Mutating an antibody Fv against a mycobacterial DUF1876 protein

The target is a DUF1876 domain-containing protein from Mycobacterium: MTTIPDNIAPVHAPPDAIEVHDWVPRGEGLAVRVFDGTVREAAGFTIQVGGVQHENGTCRRWVGIEAAGRTVGATMEPESIRQLSAALSAAADEIEARR

Starting Fv (heavy chain H: and light chain L:, each numbered sequentially): VH: QVQLVESGGGVVQPGRSLRLSCAASGFISIFDDIHWVRQAPGKGLEWVAVIYLFHGLSYYADSVKGRFTISRDNSKNTLYLQMNSLRAEDTAVYYCAREGRTRTEHGIGLDIWGQGTMVTVSS VL: DIQMTQSPSTLSASVGDRVTITCRASQSVSSYLAWYQQKPGKAPKLLIYKASNLQSGVPLRFSGSGSGTEFTLTISSLQPDDFATYYCQQLSSGHTFGQGTKVEIK

Backbone model:
């Protein structure tokens, strides 16, 4: 297991991070740390942004969605999120068109 | 009405392994973090490990790093603590506990605890 | 690792007393500090989170204060149910507990 070097250049926290945790050494890979972004509430849904940051500064981000104590979407990326948003909007338009 | 129930404790000899289970009823939120905390007889609380479910990463106390591993059964509401190379100083009641979240806050502390399971490491 | 030191280790008090327990961190933990109550043979119970927020269902006589390196748990008027051991825990870096404070009947 590779230890995280003491001389890692300052890796700035992701600009959107609300909370960042300690670095975790990865065997043959770059060290990684978890971070949490914003939490949003809408219509009984909880929408959490978060991800991981590698020691070279690069990040991967995703969204988790939960409602009524059930996971609705885990590790959703922007394309999937936008598809869901469009489908919900279209359903709302369909209902309103019958008013 | 979330409940956590630990199981798998027992008496083992030094150097052996033991696997604890933490079974949850009524939840496994991807936003919850699950901890293991231990307490040696007559002693204080010692944090052991955490799994961040949303991120799929685990952190460990230095005293157990490299010997203990948290895993999750994707098909069940169950987490495991695999304890290898057990030592006399690992003797303790082991609790699993949830670090809850408010809708707008993190770092809440451990708001749900199991009843604990006893691990005794002795010759 | 961040070391958490509680004082006193043992405290003798009477019903009705104001009780103060202090927790000191070896480096700043901001407000990421929780307080727990534990009775013999039982799991700990969360009292205070984020230094000063009262957990749901906890009596109003409990309060927490502080930030950075110095934190205080106060019981304004001790009740018979409050004789227990109390722990602080930092959740800033690692998740270290204090060594505990036992509150006993005088």

All the structures and binding changes below were predicted by computation, and none was observed in an experiment.

The first mutant was H:F31Y, which appeared in the model to impair binding. It added a hydroxyl to a ring in CDR-H1. Neither it nor the starting design could be placed reliably on the target, so there were no contacts to explain the drop, and the start remained the reference.

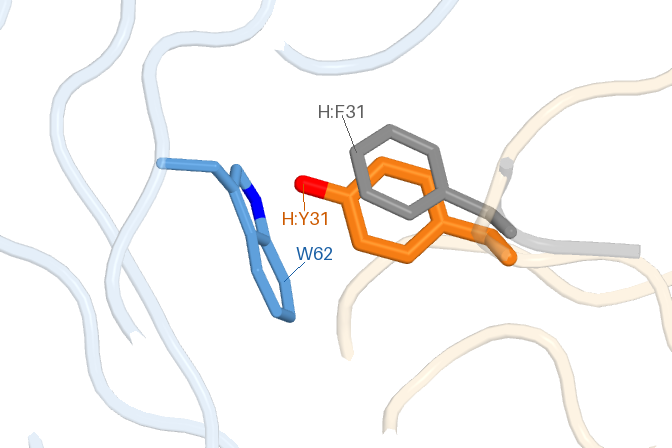
H:F31Y near target W62, with the old binder superposed on the new pose, the old side chain gray, the new one orange and the target blue. Here and below, any dashes link polar atoms that lie close in one sampled model; a bond that most other predictions lack is treated as absent in the text.

For H:Y59N, the prediction was improved binding. The Fv now had a credible pose, with the CDR-H2 asparagine resting against V24 in a target loop. A smaller side chain may have let that loop come closer, though without a trustworthy pose for the tyrosine this was only a guess. The mutant became the reference.

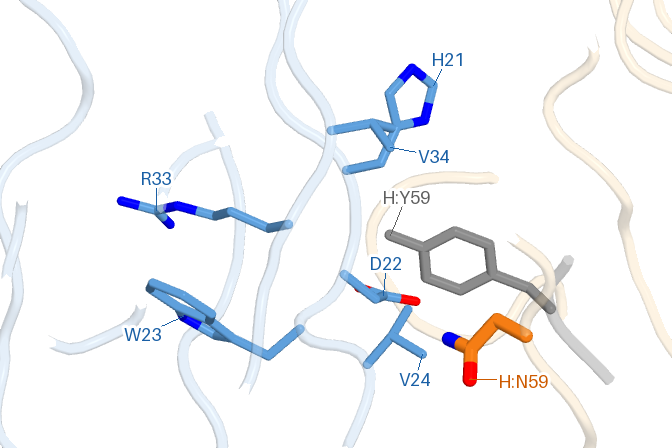
H:Y59N beside target residues H21 through V24, R33 and V34.

Carrying H:F27Y + H:H55W, the binder was expected to attach far less firmly, and its pose became uncertain again. In the reference, H:F27 lay against target E66, G69 and R70. H:H55 fitted against target V34, G51 and W62 while hydrogen bonding to D36 and the F35 backbone. Tryptophan could well have been too large for that spot, but the paired mutations could not be judged separately.

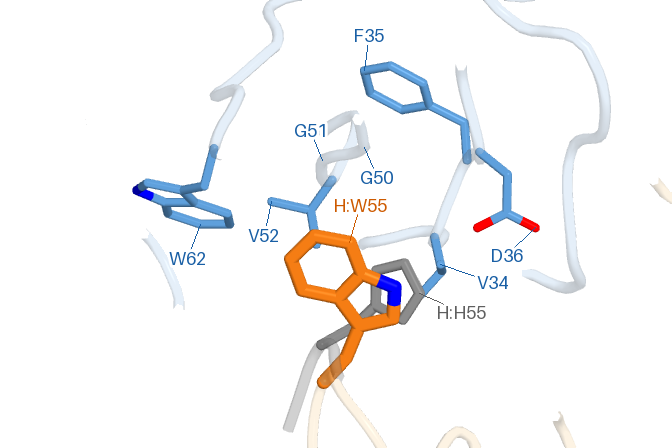
H:H55W among target V34, F35, D36, G50, G51, V52 and W62.

L:S92Y left the computed stability of the complex about the same. Serine and tyrosine both only grazed target D22, so the extra ring in CDR-L3 apparently found nothing useful to cover. Elsewhere, H:R103 lost its packing against target E41. The mutation was not kept.

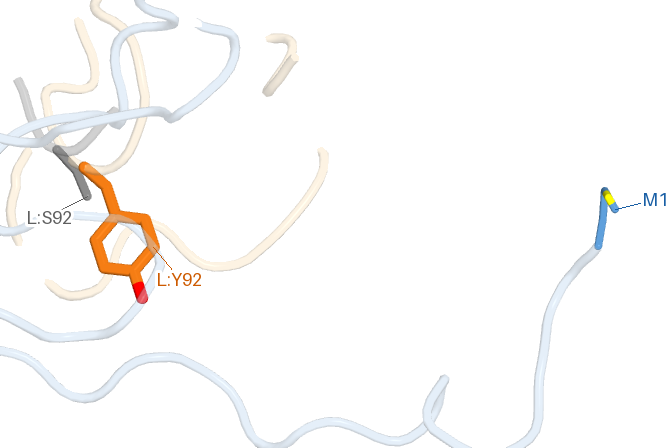
L:S92Y with target M1.

Swapped into the reference, H:G107R boosted predicted binding. The CDR-H3 glycine had only brushed target E19, whereas arginine packed along E19 and H21 and hydrogen bonded to E19 through its own backbone. H:R101 also gained a hydrogen bond to target H21, and H:E105 settled against target I18 and V39, although the H:H55 bond to D36 and the H:R103 contact with E41 were lost. A long, positive side chain plausibly suited this acidic stretch by filling space that glycine left empty. This became the reference.

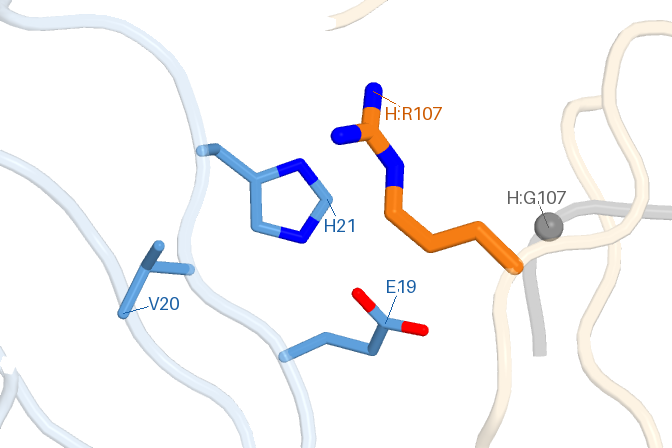
H:G107R alongside target E19, V20 and H21.

With H:Y52Q introduced, modeled binding weakened sharply. The CDR-H2 tyrosine had spanned target H21 and V34, and glutamine held on to V34 alone. H:R101 lost its bond to H21 too, while H:F31 came away from target T46 and H:E105 from I18. New contacts elsewhere, including a restored bond from H:H55 to D36, did not compensate. The ring probably supported H21 in a way that a flexible amide could not, and the tyrosine stayed.

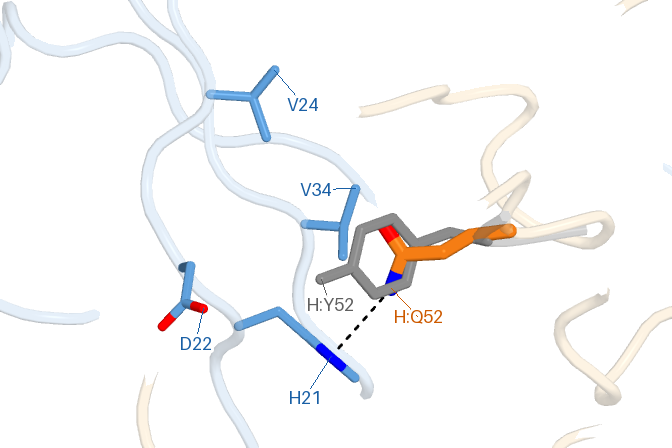
H:Y52Q with target H21, D22, V24 and V34.

Next came H:S58K + L:G94P, which appeared to impair binding in the model. Position H:58 was at the fringe of target V24 with either side chain. L:G94, however, had made a backbone hydrogen bond to target D22, and proline kept no lasting contact. Proline lacks a backbone NH and restricts loop shape, which made it the likelier cause, though it was never tested alone. Neither mutation was kept.

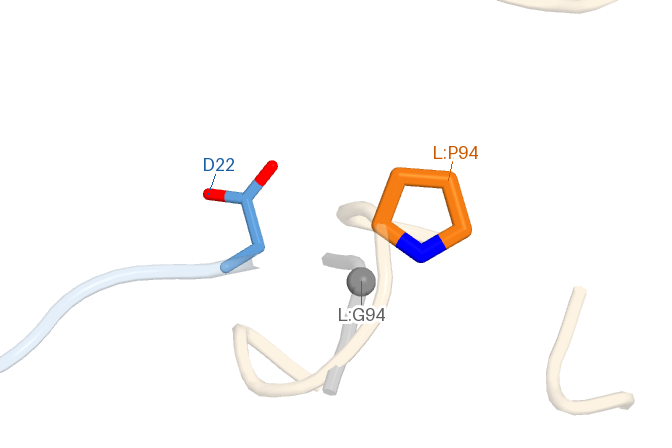
L:G94P next to target D22.

The binding prediction for H:F27A + L:S93T was essentially unchanged. Alanine gave up the ring's packing on target E66, G69 and R70, leaving only a light touch on G69, while L:93 skimmed target D22 before and after. Unless the two mutations offset each other, the H:F27 ring contributed less than its contacts suggested. The reference stayed as it was.

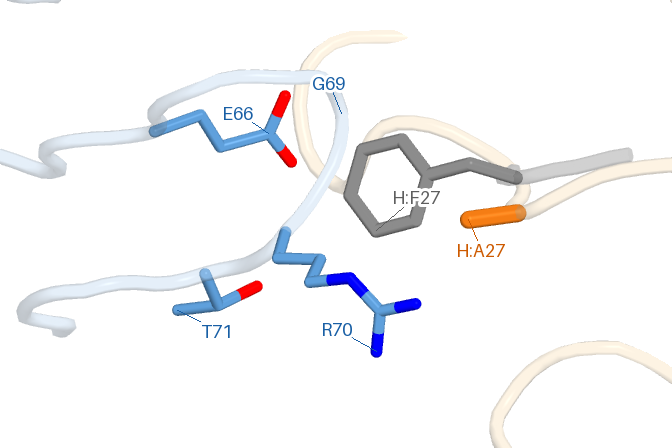
H:F27A facing target E66, G69, R70 and T71.

Carrying H:F31A, the Fv was predicted to hold the target less firmly. Phenylalanine had lain across target T46, Q48, G64 and E66, all in strands, and alanine could hardly reach Q48 and E66. Glycine in a strand leaves a low spot that a ring can cover, so the likely cost was leaving that surface bare.

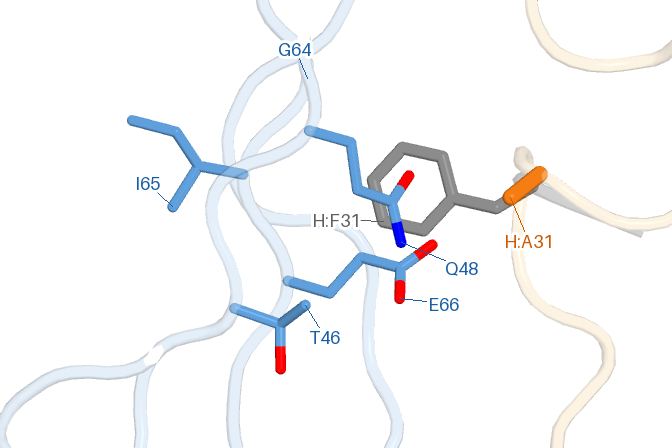
H:F31A over target T46, Q48, G64, I65 and E66.

H:F31W + H:S58G destabilized the modeled complex. Tryptophan hydrogen bonded to target Q48 and packed on Q48, V49, G50 and G64, but no longer on T46 or E66. H:58 remained marginal to target V24. Some contacts appeared elsewhere, yet H:F54 lost Q48, H:H55 lost its bond to the F35 backbone and H:E105 lost I18. The larger ring may have displaced its CDR-H2 neighbors, although the glycine could also have altered that loop. The pair was discarded.

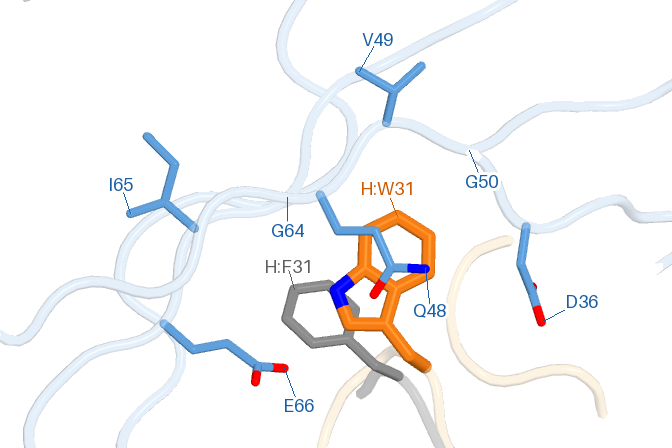
H:F31W with target D36, Q48, V49, G50, G64, I65 and E66.

Placed in the reference, H:I30T did not appreciably alter predicted binding. Both residues made a backbone hydrogen bond to target E66. Isoleucine also packed against E66 and T71, and threonine exchanged that packing for another hydrogen bond to E66. It looked like an even trade, and isoleucine was retained.

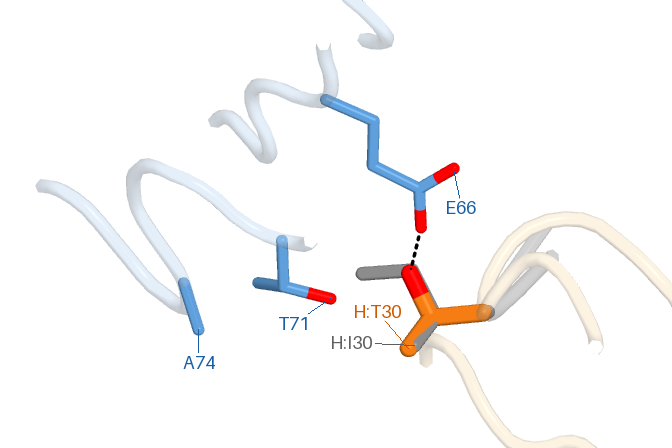
H:I30T near target E66, T71 and A74.

When H:F31P was introduced, computed binding weakened. Proline touched target V39 and Q48 but abandoned T46, G64 and E66. The effect spread along CDR-H1, with H:F27 leaving target E66 and R70 and H:S29 losing its hydrogen bond to E66. Proline probably reshaped the loop as well as removing the ring. Taken with the earlier substitutions here, this suggested a fairly specific fit for phenylalanine.

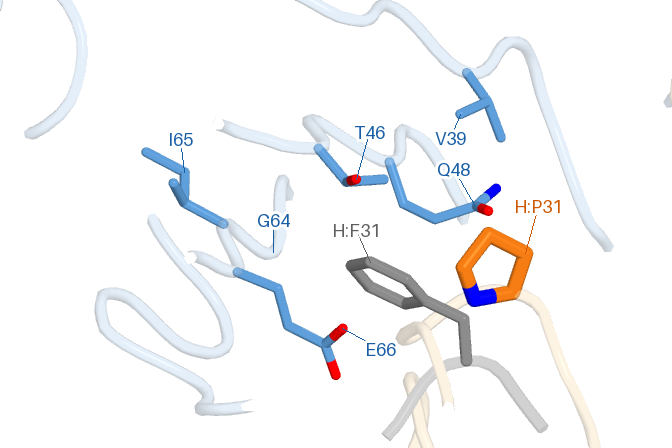
H:F31P among target V39, T46, Q48, G64, I65 and E66.

In the model, H:E105G appeared to enhance binding. The CDR-H3 glutamate had pressed against target I18 and V39, while glycine made only glancing contact with those residues and E19. Meanwhile H:H106 came to rest on target I18, and H:I30 on A74. A carboxylate against hydrophobic side chains, on an already acidic surface, was probably a liability despite the packing. This mutant became the reference.

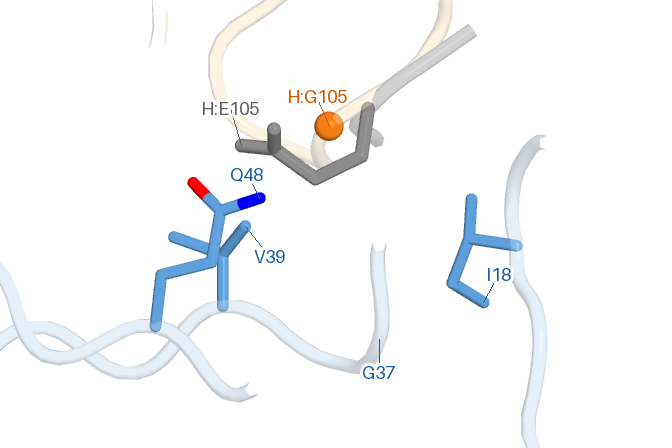
H:E105G with target I18, G37, V39 and Q48.

For H:T104S, predicted binding was about level with the reference. Threonine and serine were both only just within reach of target I18 and V39, so the methyl group seemed to do little. H:I30 lost its contact with target A74 at no evident cost. Threonine stayed.

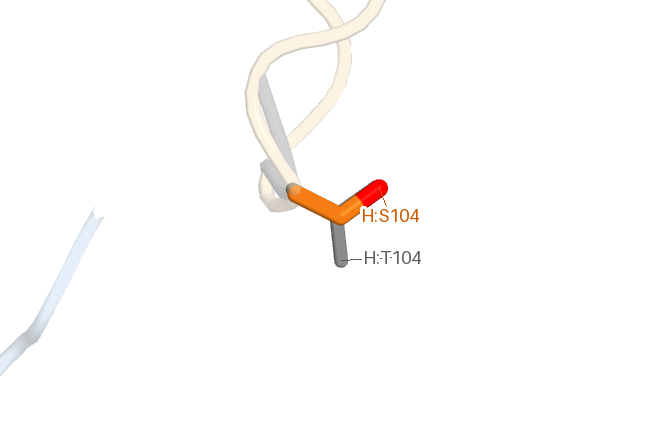
H:T104S, with no target residue near enough to draw.

With H:T104D, the binder was expected to attach about as firmly as before. Aspartate likewise only grazed target I18 and V39, and H:F54 lost a backbone hydrogen bond to target W62. This position was presumably exposed enough to tolerate a negative charge, unlike the more closely packed H:105. It was not carried forward.

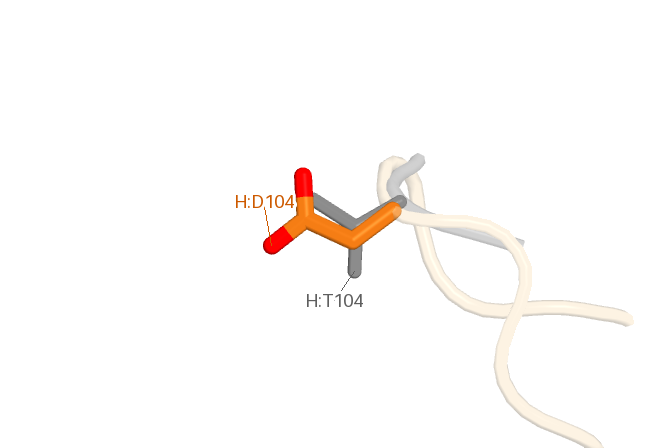
H:T104D, with the target too distant to appear.

H:G105A left the modeled complex about as stable as the reference. The methyl group packed on target I18, where glycine had merely brushed the surface. Since alanine did as well as glycine, the earlier gain probably came from removing the glutamate's charge or bulk, with glycine's flexibility mattering little. Glycine was retained.

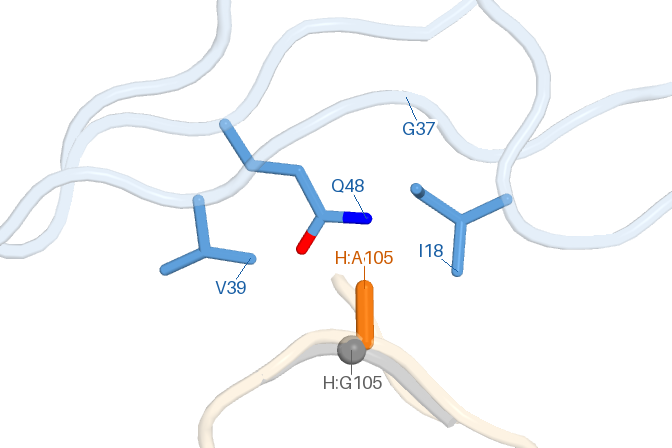
H:G105A with target I18, G37, V39 and Q48.

Added to the reference, L:Y32N + L:H95N boosted predicted binding. The CDR-L1 tyrosine had packed on target E19 and hydrogen bonded to it, whereas asparagine scarcely reached it. L:95 had no persistent target contact in either form. H:R107 gained a hydrogen bond to target H21, but H:H106 lost one to E19, and L:D1 came close to the similarly charged target D22. These contacts did not clearly explain the gain, and neither mutation could be credited alone. Both were kept.

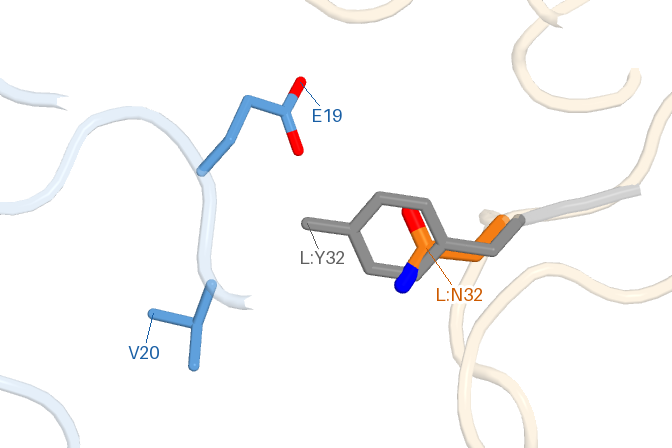
L:Y32N beside target E19 and V20.

That mutant was the best overall, carrying H:Y59N + H:E105G + H:G107R + L:Y32N + L:H95N. It was predicted to bind far better than the start, with a well-defined interface.

Final Fv: VH: QVQLVESGGGVVQPGRSLRLSCAASGFISIFDDIHWVRQAPGKGLEWVAVIYLFHGLSNYADSVKGRFTISRDNSKNTLYLQMNSLRAEDTAVYYCAREGRTRTGHRIGLDIWGQGTMVTVSS VL: DIQMTQSPSTLSASVGDRVTITCRASQSVSSNLAWYQQKPGKAPKLLIYKASNLQSGVPLRFSGSGSGTEFTLTISSLQPDDFATYYCQQLSSGNTFGQGTKVEIK

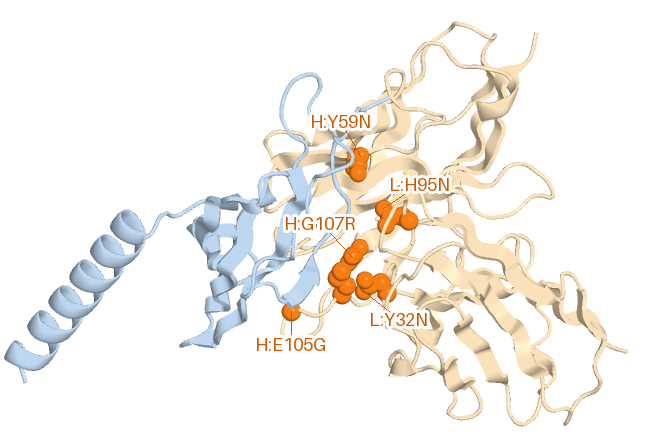
The whole final complex, with the target pale blue, the binder pale orange and the side chains that differ from the start as orange spheres.

For this target, the predictions favored aromatic cover over the strands, supplied by the heavy chain. The best-supported choices were phenylalanine at H:31, across target T46, Q48, G64 and E66, and tyrosine at H:52, between target H21 and V34. In the final model H:F54 also covered target Q48 to G50 and W62 to G64, though it was never mutated. H:H55 packed on V34, G51 and W62 and bonded to the F35 backbone, and it was changed only as part of a pair.

Around those rings, the predictions favored positive and polar partners. H:R107 lay along target E19 and H21, and salt bridges joined H:R101 to target D36, H:R103 to E41 and L:K50 to E19. Asparagine was preferred to tyrosine at H:59, where it ended up against target V24 and bonded to the W23 backbone. H:105 did best small and uncharged, as glycine or alanine, next to target I18 and V39. The asparagines at L:32 and L:95 were supported only together, while H:30, H:104 and L:92 tolerated the substitutions tried.

The predictions argued against replacing the rings at H:31 or H:52 and against glutamate at H:105. On weaker evidence from paired mutations, they also discouraged extra bulk at H:55 and proline at L:94, whose glycine backbone bonded to target D22.